The target is a DUF4440 domain-containing protein from Actinomycetes. Its binding site spans several strands, with neighbouring helices and loops, and mixes hydrophobic and charged residues.

Target sequence: MPDSEREAELLDAERTLQAAQRAGDVAALDQLLVDQLIAIGPQGGKHTKREDLAAHRDRTSVIEELVEEELDLLVVGSTGVTFFLGRVAGVFDGGPFAARLRYTRTWIHDDAHGWRVLAAHISPV

Starting minibinder, 72 residues: GEILNKPELFARIRELIEAGDVEEYAAVRRDNRAAFRENSEEFRERFFAGNLPFFERVFREHSDEYAGFRII

A model of the two together, with the target as the first chain:
Amino acid sequence: MPDSEREAELLDAERTLQAAQRAGDVAALDQLLVDQLIAIGPQGGKHTKREDLAAHRDRTSVIEELVEEELDLLVVGSTGVTFFLGRVAGVFDGGPFAARLRYTRTWIHDDAHGWRVLAAHISPV
Amino acid sequence: GEILNKPELFARIRELIEAGDVEEYAAVRRDNRAAFRENSEEFRERFFAGNLPFFERVFREHSDEYAGFRII
């Protein structure tokens, strides 16, 4: 599959992930994240797919605003990277939050699943 | 820290947001964490709209209050 076709698919996957996050759509998130996923939070904490899904499911994380300000993509073979800058607001752990955040998400592609997130790193701006 | 009942807590939160006192808000949230978790939807409903810059400052200046933050 040409890199340009995979790049268009990666863009679609990134925005599908954003929509799933805004909706708290655990089933969609489950399809978009590999089971081995590790994410580094904005405070340097290390987190798993299971923790992310649980936070959405039990409403520890509720996203009310998610606004993409910048998005860049890089595709090399079956590896993709998305570079997101945006504003996220809602509720975390019982209280309102709002933040401007940079995400680096590393994605992997296979024919059976399409693009899924392998890793993420979140930095405050 | 001072543990506040629900009406006292809500009044204190409103006062701190109106004053822009991010440092004291973070302390009150830390000292009353169970009450914040128990009343999360009402806190969101009462204080979220119109106060995003205040909560951006809390997140930025007191990031340890969000140590478990993991929205992937």

All structures and binding effects described here are computed, not measured. Each trial alters the working design, the best so far, and is compared with it. Swaps always refer to the binder.

## Trial 1: F59L and I72L

Binder Phe59, in helix 3, rests against target Pro42, Phe97, Ala99 and Leu101. The binder's terminal Ile72 touches target Leu37, Ala39 and Asp52, and its backbone hydrogen-bonds to Gln21, Asp52 and Arg105. Together the swaps are predicted to destabilize the complex greatly. No reliable binding geometry emerges, and neither swap can be blamed alone.

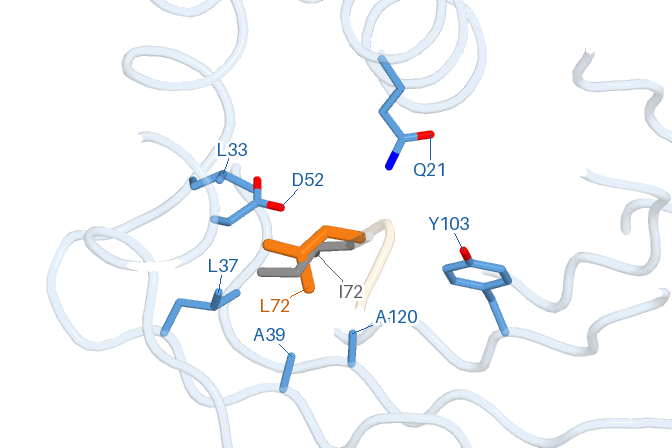
I72L near target Leu37, Ala39 and Asp52, with the old side chain gray, the new one orange and target residues blue. These views use one predicted model apiece and draw its polar contacts as dashes; the text follows the consensus of the predictions, so the two can differ.

## Trial 2: I72V

This swap trims one carbon from the side chain facing target Leu37 and Ala39. Predicted binding is about the same, so isoleucine stays. Valine loses target Ala39 but retains Leu37, Asp52 and the backbone hydrogen bonds, which probably suffice.

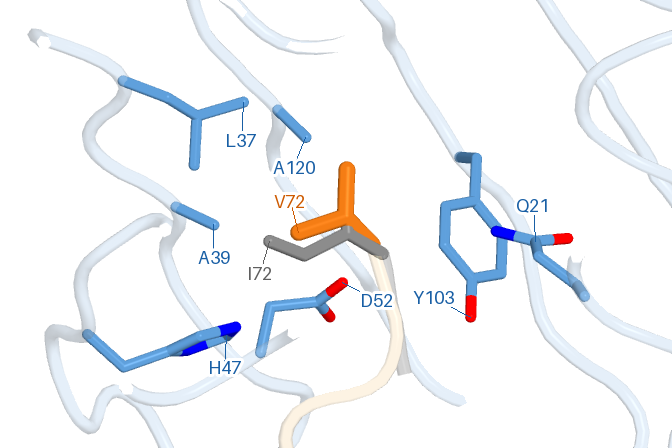
I72V beside target Gln21, Leu37, Ala39 and Asp52.

## Trial 3: F55L and S63L

Binder Phe55, in helix 3, lies on target Pro96 and Phe97, while binder Ser63, in the C-terminal loop, grazes target Gln43. The variant is predicted to bind better and becomes the working design. Leu55 adds target Ala98, and Leu63 settles against target Gln43 and Pro124. Either leucine, or both, may improve the hydrophobic fit.

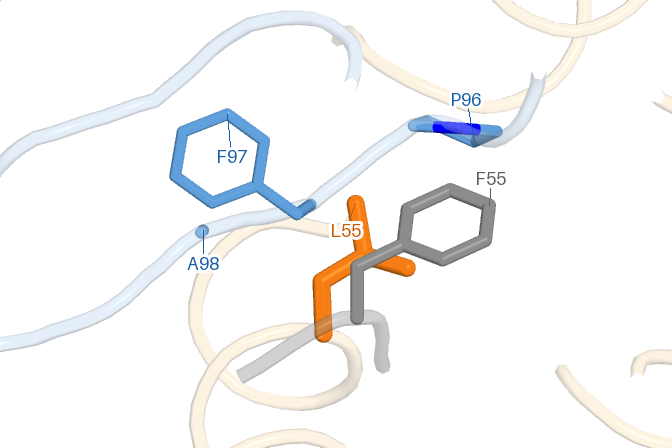
F55L beside target Pro96, Phe97 and Ala98.

## Trial 4: D64E

Asp64, in the same binder loop, only brushes target Gln43. Lengthening it leaves predicted stability essentially unchanged, and the swap is dropped. Glutamate remains just as peripheral, which may explain the tolerance.

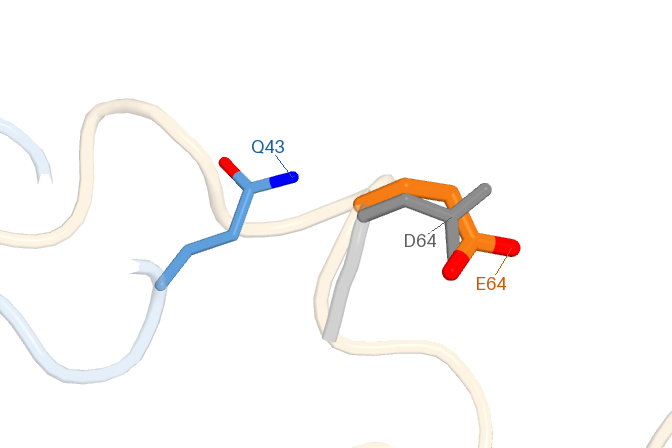
D64E near target Gln43.

## Trial 5: D64L

The same aspartate beside target Gln43 now becomes hydrophobic. This is predicted to destabilize the complex, so binder Asp64 stays. Leucine makes fuller contact with target Gln43, but binder Arg70 loses target Ala55. Since glutamate is tolerated, this position may prefer a charged, well-hydrated side chain.

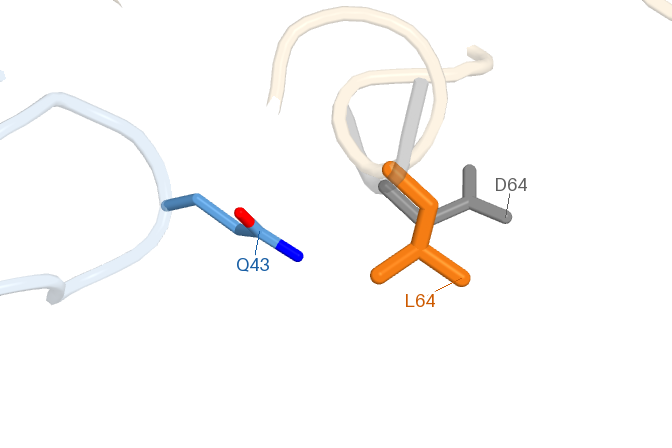
D64L near target Gln43.

## Trial 6: A67S

Binder loop residue Ala67 lightly touches target Gln43 and His47. Serine is predicted to bind about equally well and is not adopted. Its backbone hydrogen-bonds to target Gln43, but binder Arg70 loses its bond to the backbone of target Glu51. The two changes may cancel.

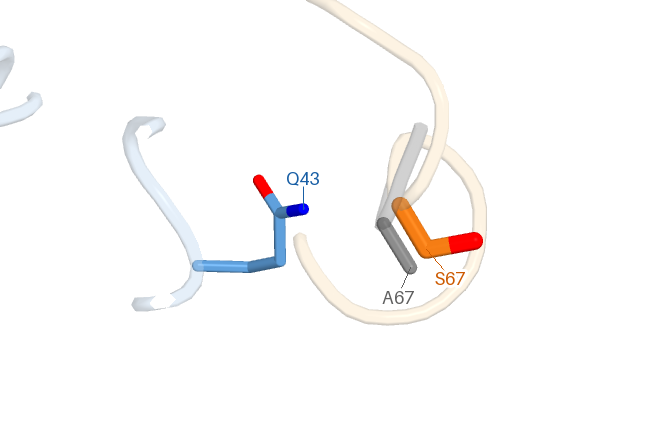
A67S near target Gln43.

## Trial 7: F59N and I72H

Binder Phe59 covers the hydrophobic patch around target Leu101, and binder Ile72 sits by target Leu37. With both made polar, the design is predicted to bind far worse. Asn59 only skims target Ala98 and Ala99. His72 still packs and hydrogen-bonds to target Asp52, but its backbone bonds only to target Arg105. Lost hydrophobic burial and poorer terminal anchoring are both plausible causes.

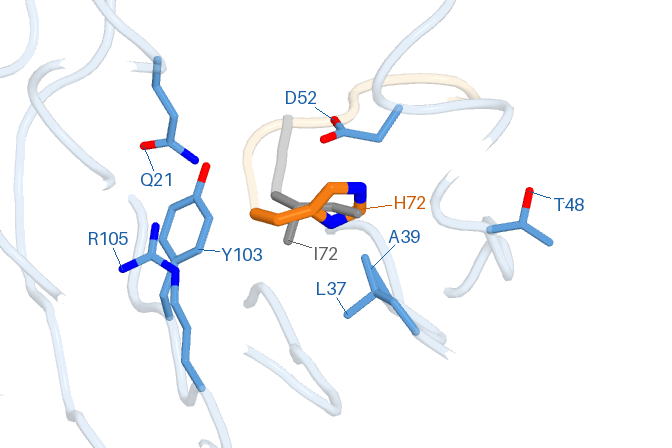
I72H among target Gln21, Leu37, Asp52 and Arg105.

## Trial 8: R44V

Binder Arg44, in helix 2, touches target Val91 and forms a salt bridge with target Glu64. The swap makes little predicted difference and is set aside. Valine contacts target Pro96 instead, suggesting that the bridge is worth little or that the new packing compensates.

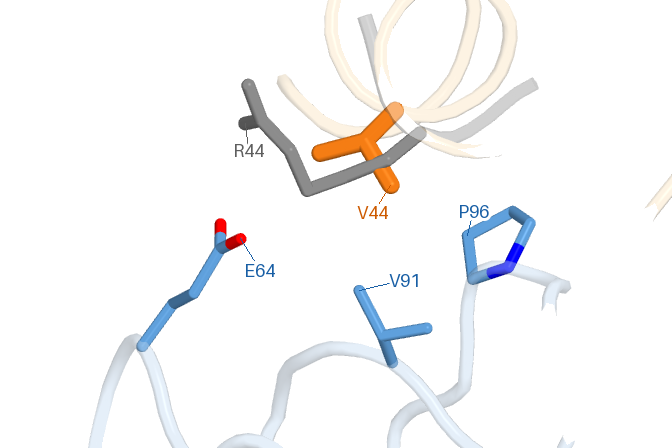
R44V with target Glu64, Val91 and Pro96.

## Trial 9: F48A and R70N

Binder Phe48, in the loop after helix 2, now meets target Glu65, Ala89 and Gly90. Binder Arg70, in the tail, meets target His47, Glu51 and Ala55. The pair is predicted to be roughly neutral and is not kept. Ala48 merely grazes target Pro96, while Asn70 retains target His47 and the hydrogen bond to Glu51's backbone. Neither large side chain appears essential, though opposing effects could be hidden.

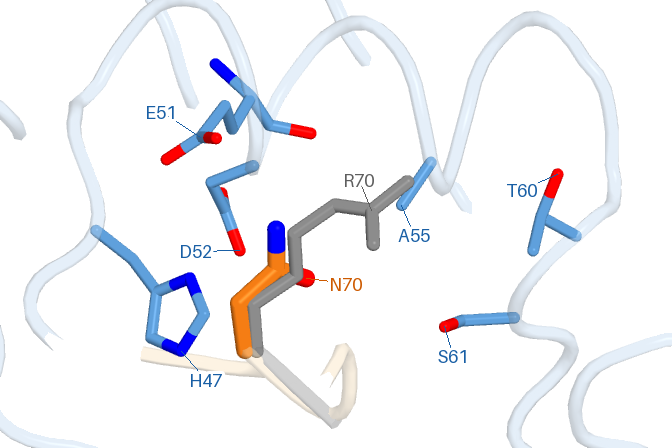
R70N near target His47, Glu51 and Ala55.

## Trial 10: F48G

This swap removes the whole side chain lying against target Glu65, Ala89 and Gly90. It is predicted to stabilize the complex and is carried forward. Glycine has only marginal contact with target Pro96, so contacts do not explain the gain. Its wider range of backbone angles may relax the binder loop.

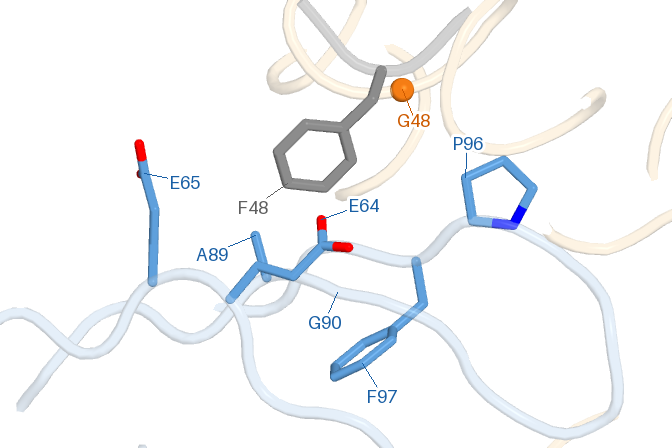
F48G near target Glu65, Ala89, Gly90 and Pro96.

## Trial 11: F36N

Binder Phe36, in helix 2, lies over target Gly94 and Gly95. The variant is predicted to bind worse. Asparagine reaches only target Gly94, and binder Arg29 loses hydrogen bonds to the backbone of target Phe92 and Pro96. Glycines leave the backbone exposed, and a broad ring probably covers it better than a small amide.

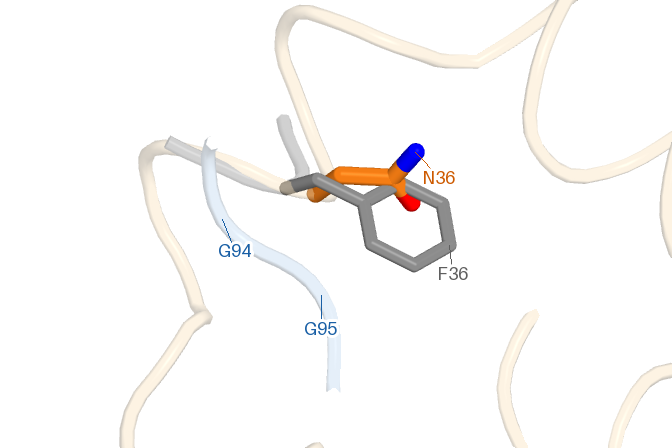
F36N beside target Gly94 and Gly95.

## Trial 12: R29W and A67E

Binder Arg29, in helix 2, hydrogen-bonds to the backbone of target Phe92, Gly95 and Pro96. Binder Ala67 sits at the edge of target Gln43 and His47. Predicted binding hardly moves, and the working design stands. Trp29 leans on target Phe92 and Gly95, perhaps trading hydrogen bonds for buried surface, while Glu67 scarcely reaches target Gln43.

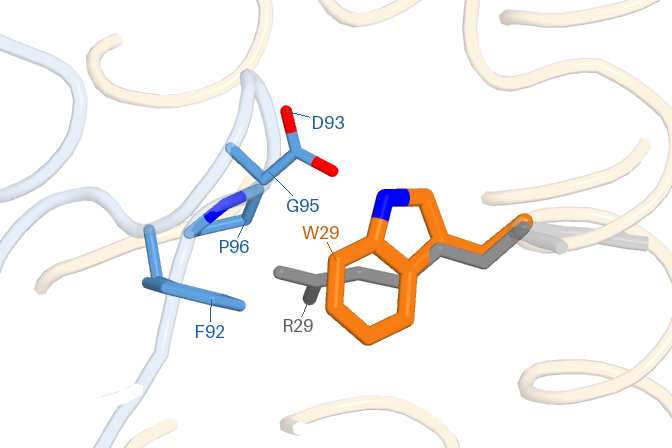
R29W with target Phe92, Asp93, Gly95 and Pro96.

## Trial 13: F47M and E56N

Binder Phe47, in helix 2, brushes target Pro96. Binder Glu56, in helix 3, forms a salt bridge with target Arg87 and touches Ala98 and Ala99. These swaps are predicted to destabilize the complex severely. Met47 stays peripheral, and Asn56 hydrogen-bonds to the backbone of target Ala98 and Arg100 but cannot supply a charge. The lost bridge is a likely cause, though it is not tested alone.

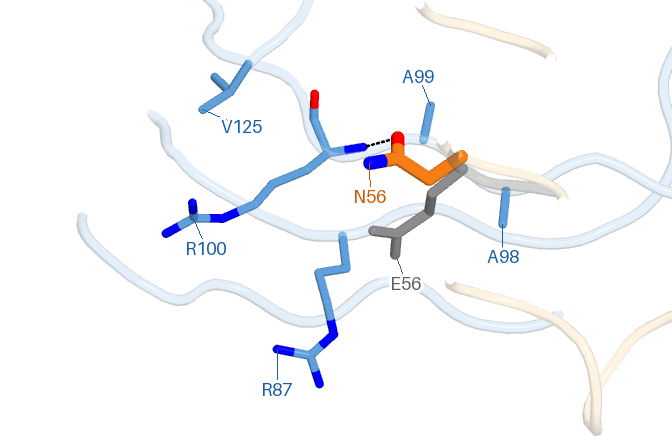
E56N near target Arg87, Ala98, Ala99 and Arg100.

## Trial 14: F47M and L55F

The same methionine swap near target Pro96 now accompanies reversal of binder Leu55, which spans target Pro96, Phe97 and Ala98. The design is predicted to bind worse. Met47 has no lasting contact, and Phe55 loses target Ala98. This fits a preference for leucine, as trial 3 hints. The milder loss here also points toward E56N as a contributor in trial 13.

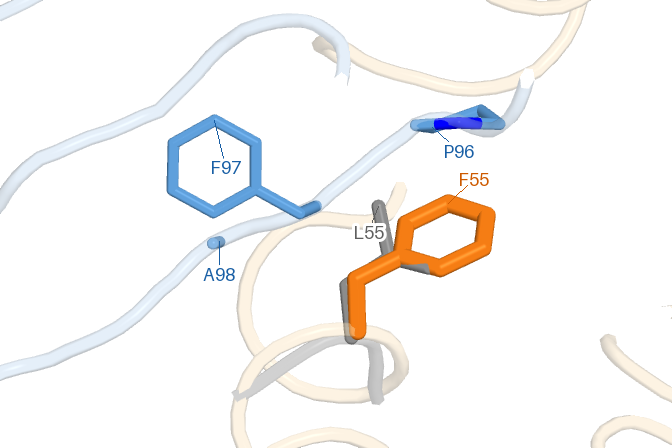
L55F beside target Pro96, Phe97 and Ala98.

## Trial 15: F47D and L55V

Binder Phe47, at the fringe of target Pro96, becomes charged, and binder Leu55, lying along target Pro96 to Ala98, is shortened. Predicted binding is far worse. Val55 keeps the same partners, Asp47 has no stable one, and binder Glu56 loses target Ala99. These small changes hardly explain the loss. Both new residues are poor helix formers, so the binder's own fold may suffer.

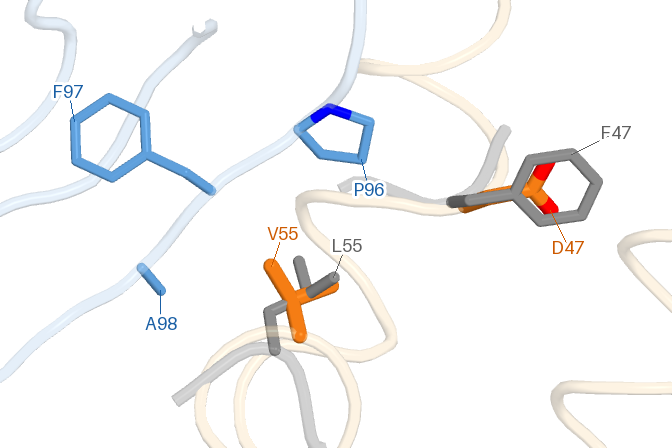
L55V and F47D with target Pro96, Phe97 and Ala98.

## Trial 16: R29Y and F43L

Binder Arg29 bonds to the target backbone at Phe92, Gly95 and Pro96, while binder Phe43, also in helix 2, grazes target Pro96. The pair is predicted to stabilize the complex and joins the working design. Tyr29 keeps only the bond to target Phe92, and Leu43 lightly touches target Gly94 and Pro96. Farther away, binder Arg70 shifts its hydrogen bond from target Glu51 to His47 and gains contact with Asp52. The local contacts offer no clear reason, and neither swap can take sole credit.

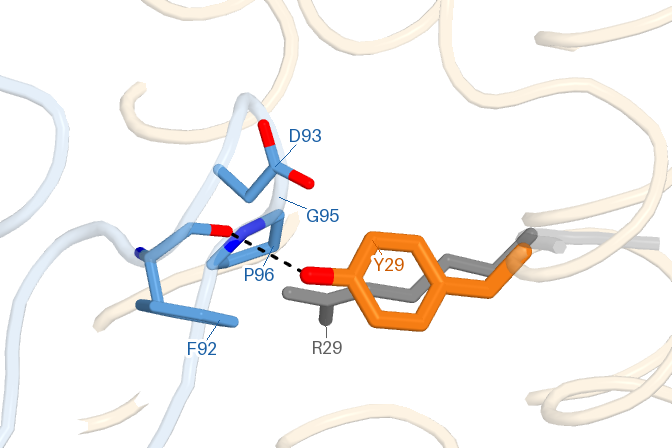
R29Y with target Phe92, Asp93, Gly95 and Pro96.

## Trial 17: R37K and R60K

Binder Arg37, in helix 2, forms a salt bridge with target Asp93, and binder Arg60, in helix 3, skims target Pro124 and Val125. The double lysine variant is predicted to bind worse and is dropped. Lys37 keeps the bridge and Lys60 hydrogen-bonds to the backbone of target Val125, but binder Arg33 loses contact with target Asp93. Charge alone may not reproduce the fit of arginine's broad, flat end group.

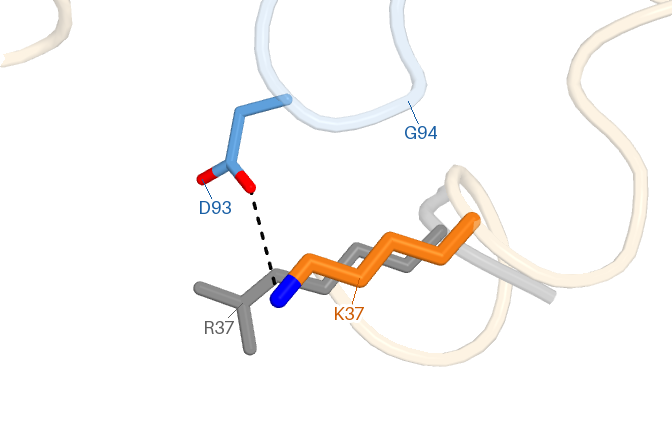
R37K beside target Asp93 and Gly94.

## The resulting design

The best design comes from trial 16 and carries R29Y, F43L, F48G, F55L and S63L. It is predicted to bind far better than the start, with a confidently modelled interface.

Final sequence: GEILNKPELFARIRELIEAGDVEEYAAVYRDNRAAFRENSEELRERFGAGNLPFLERVFREHLDEYAGFRII

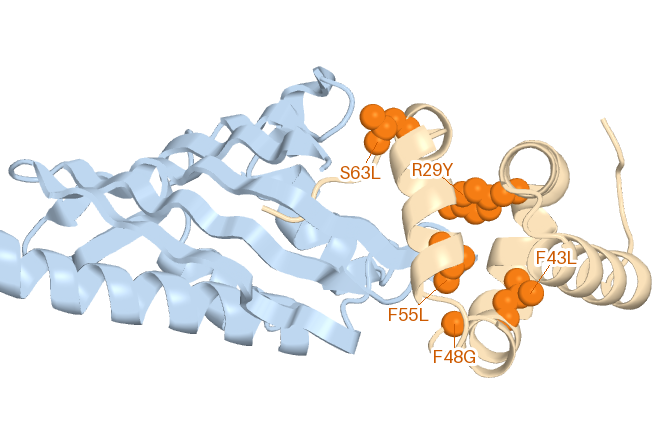
The whole complex, with the target pale blue, the binder pale orange and side chains that differ from the start as orange spheres.

## What this target wants

The predictions favor a hydrophobic face on binder helix 3, with Leu55 along target Pro96 to Ala98 and Phe59 over target Pro42, Ala99 and Leu101, plus an acidic Glu56 facing target Arg87. On helix 2, they favor aromatic Phe36 over the target's glycines and arginines beside target Asp93, followed by glycine at loop position 48. In the modelled tail, binder Phe69 and Ile71 supply packing that no trial tests, while isoleucine or valine at 72 preserves the backbone hydrogen bonds.

Binder positions 44, 67 and 70 appear tolerant. The predictions disfavor leucine at 64, asparagine at 36, lysines at both 37 and 60, and replacing Phe59 and Ile72 together. Every variant lacking Phe47 is also predicted to bind worse, despite that residue's faint target contact. Many of these preferences rest on paired swaps, so they apply more firmly to the combinations than to single residues.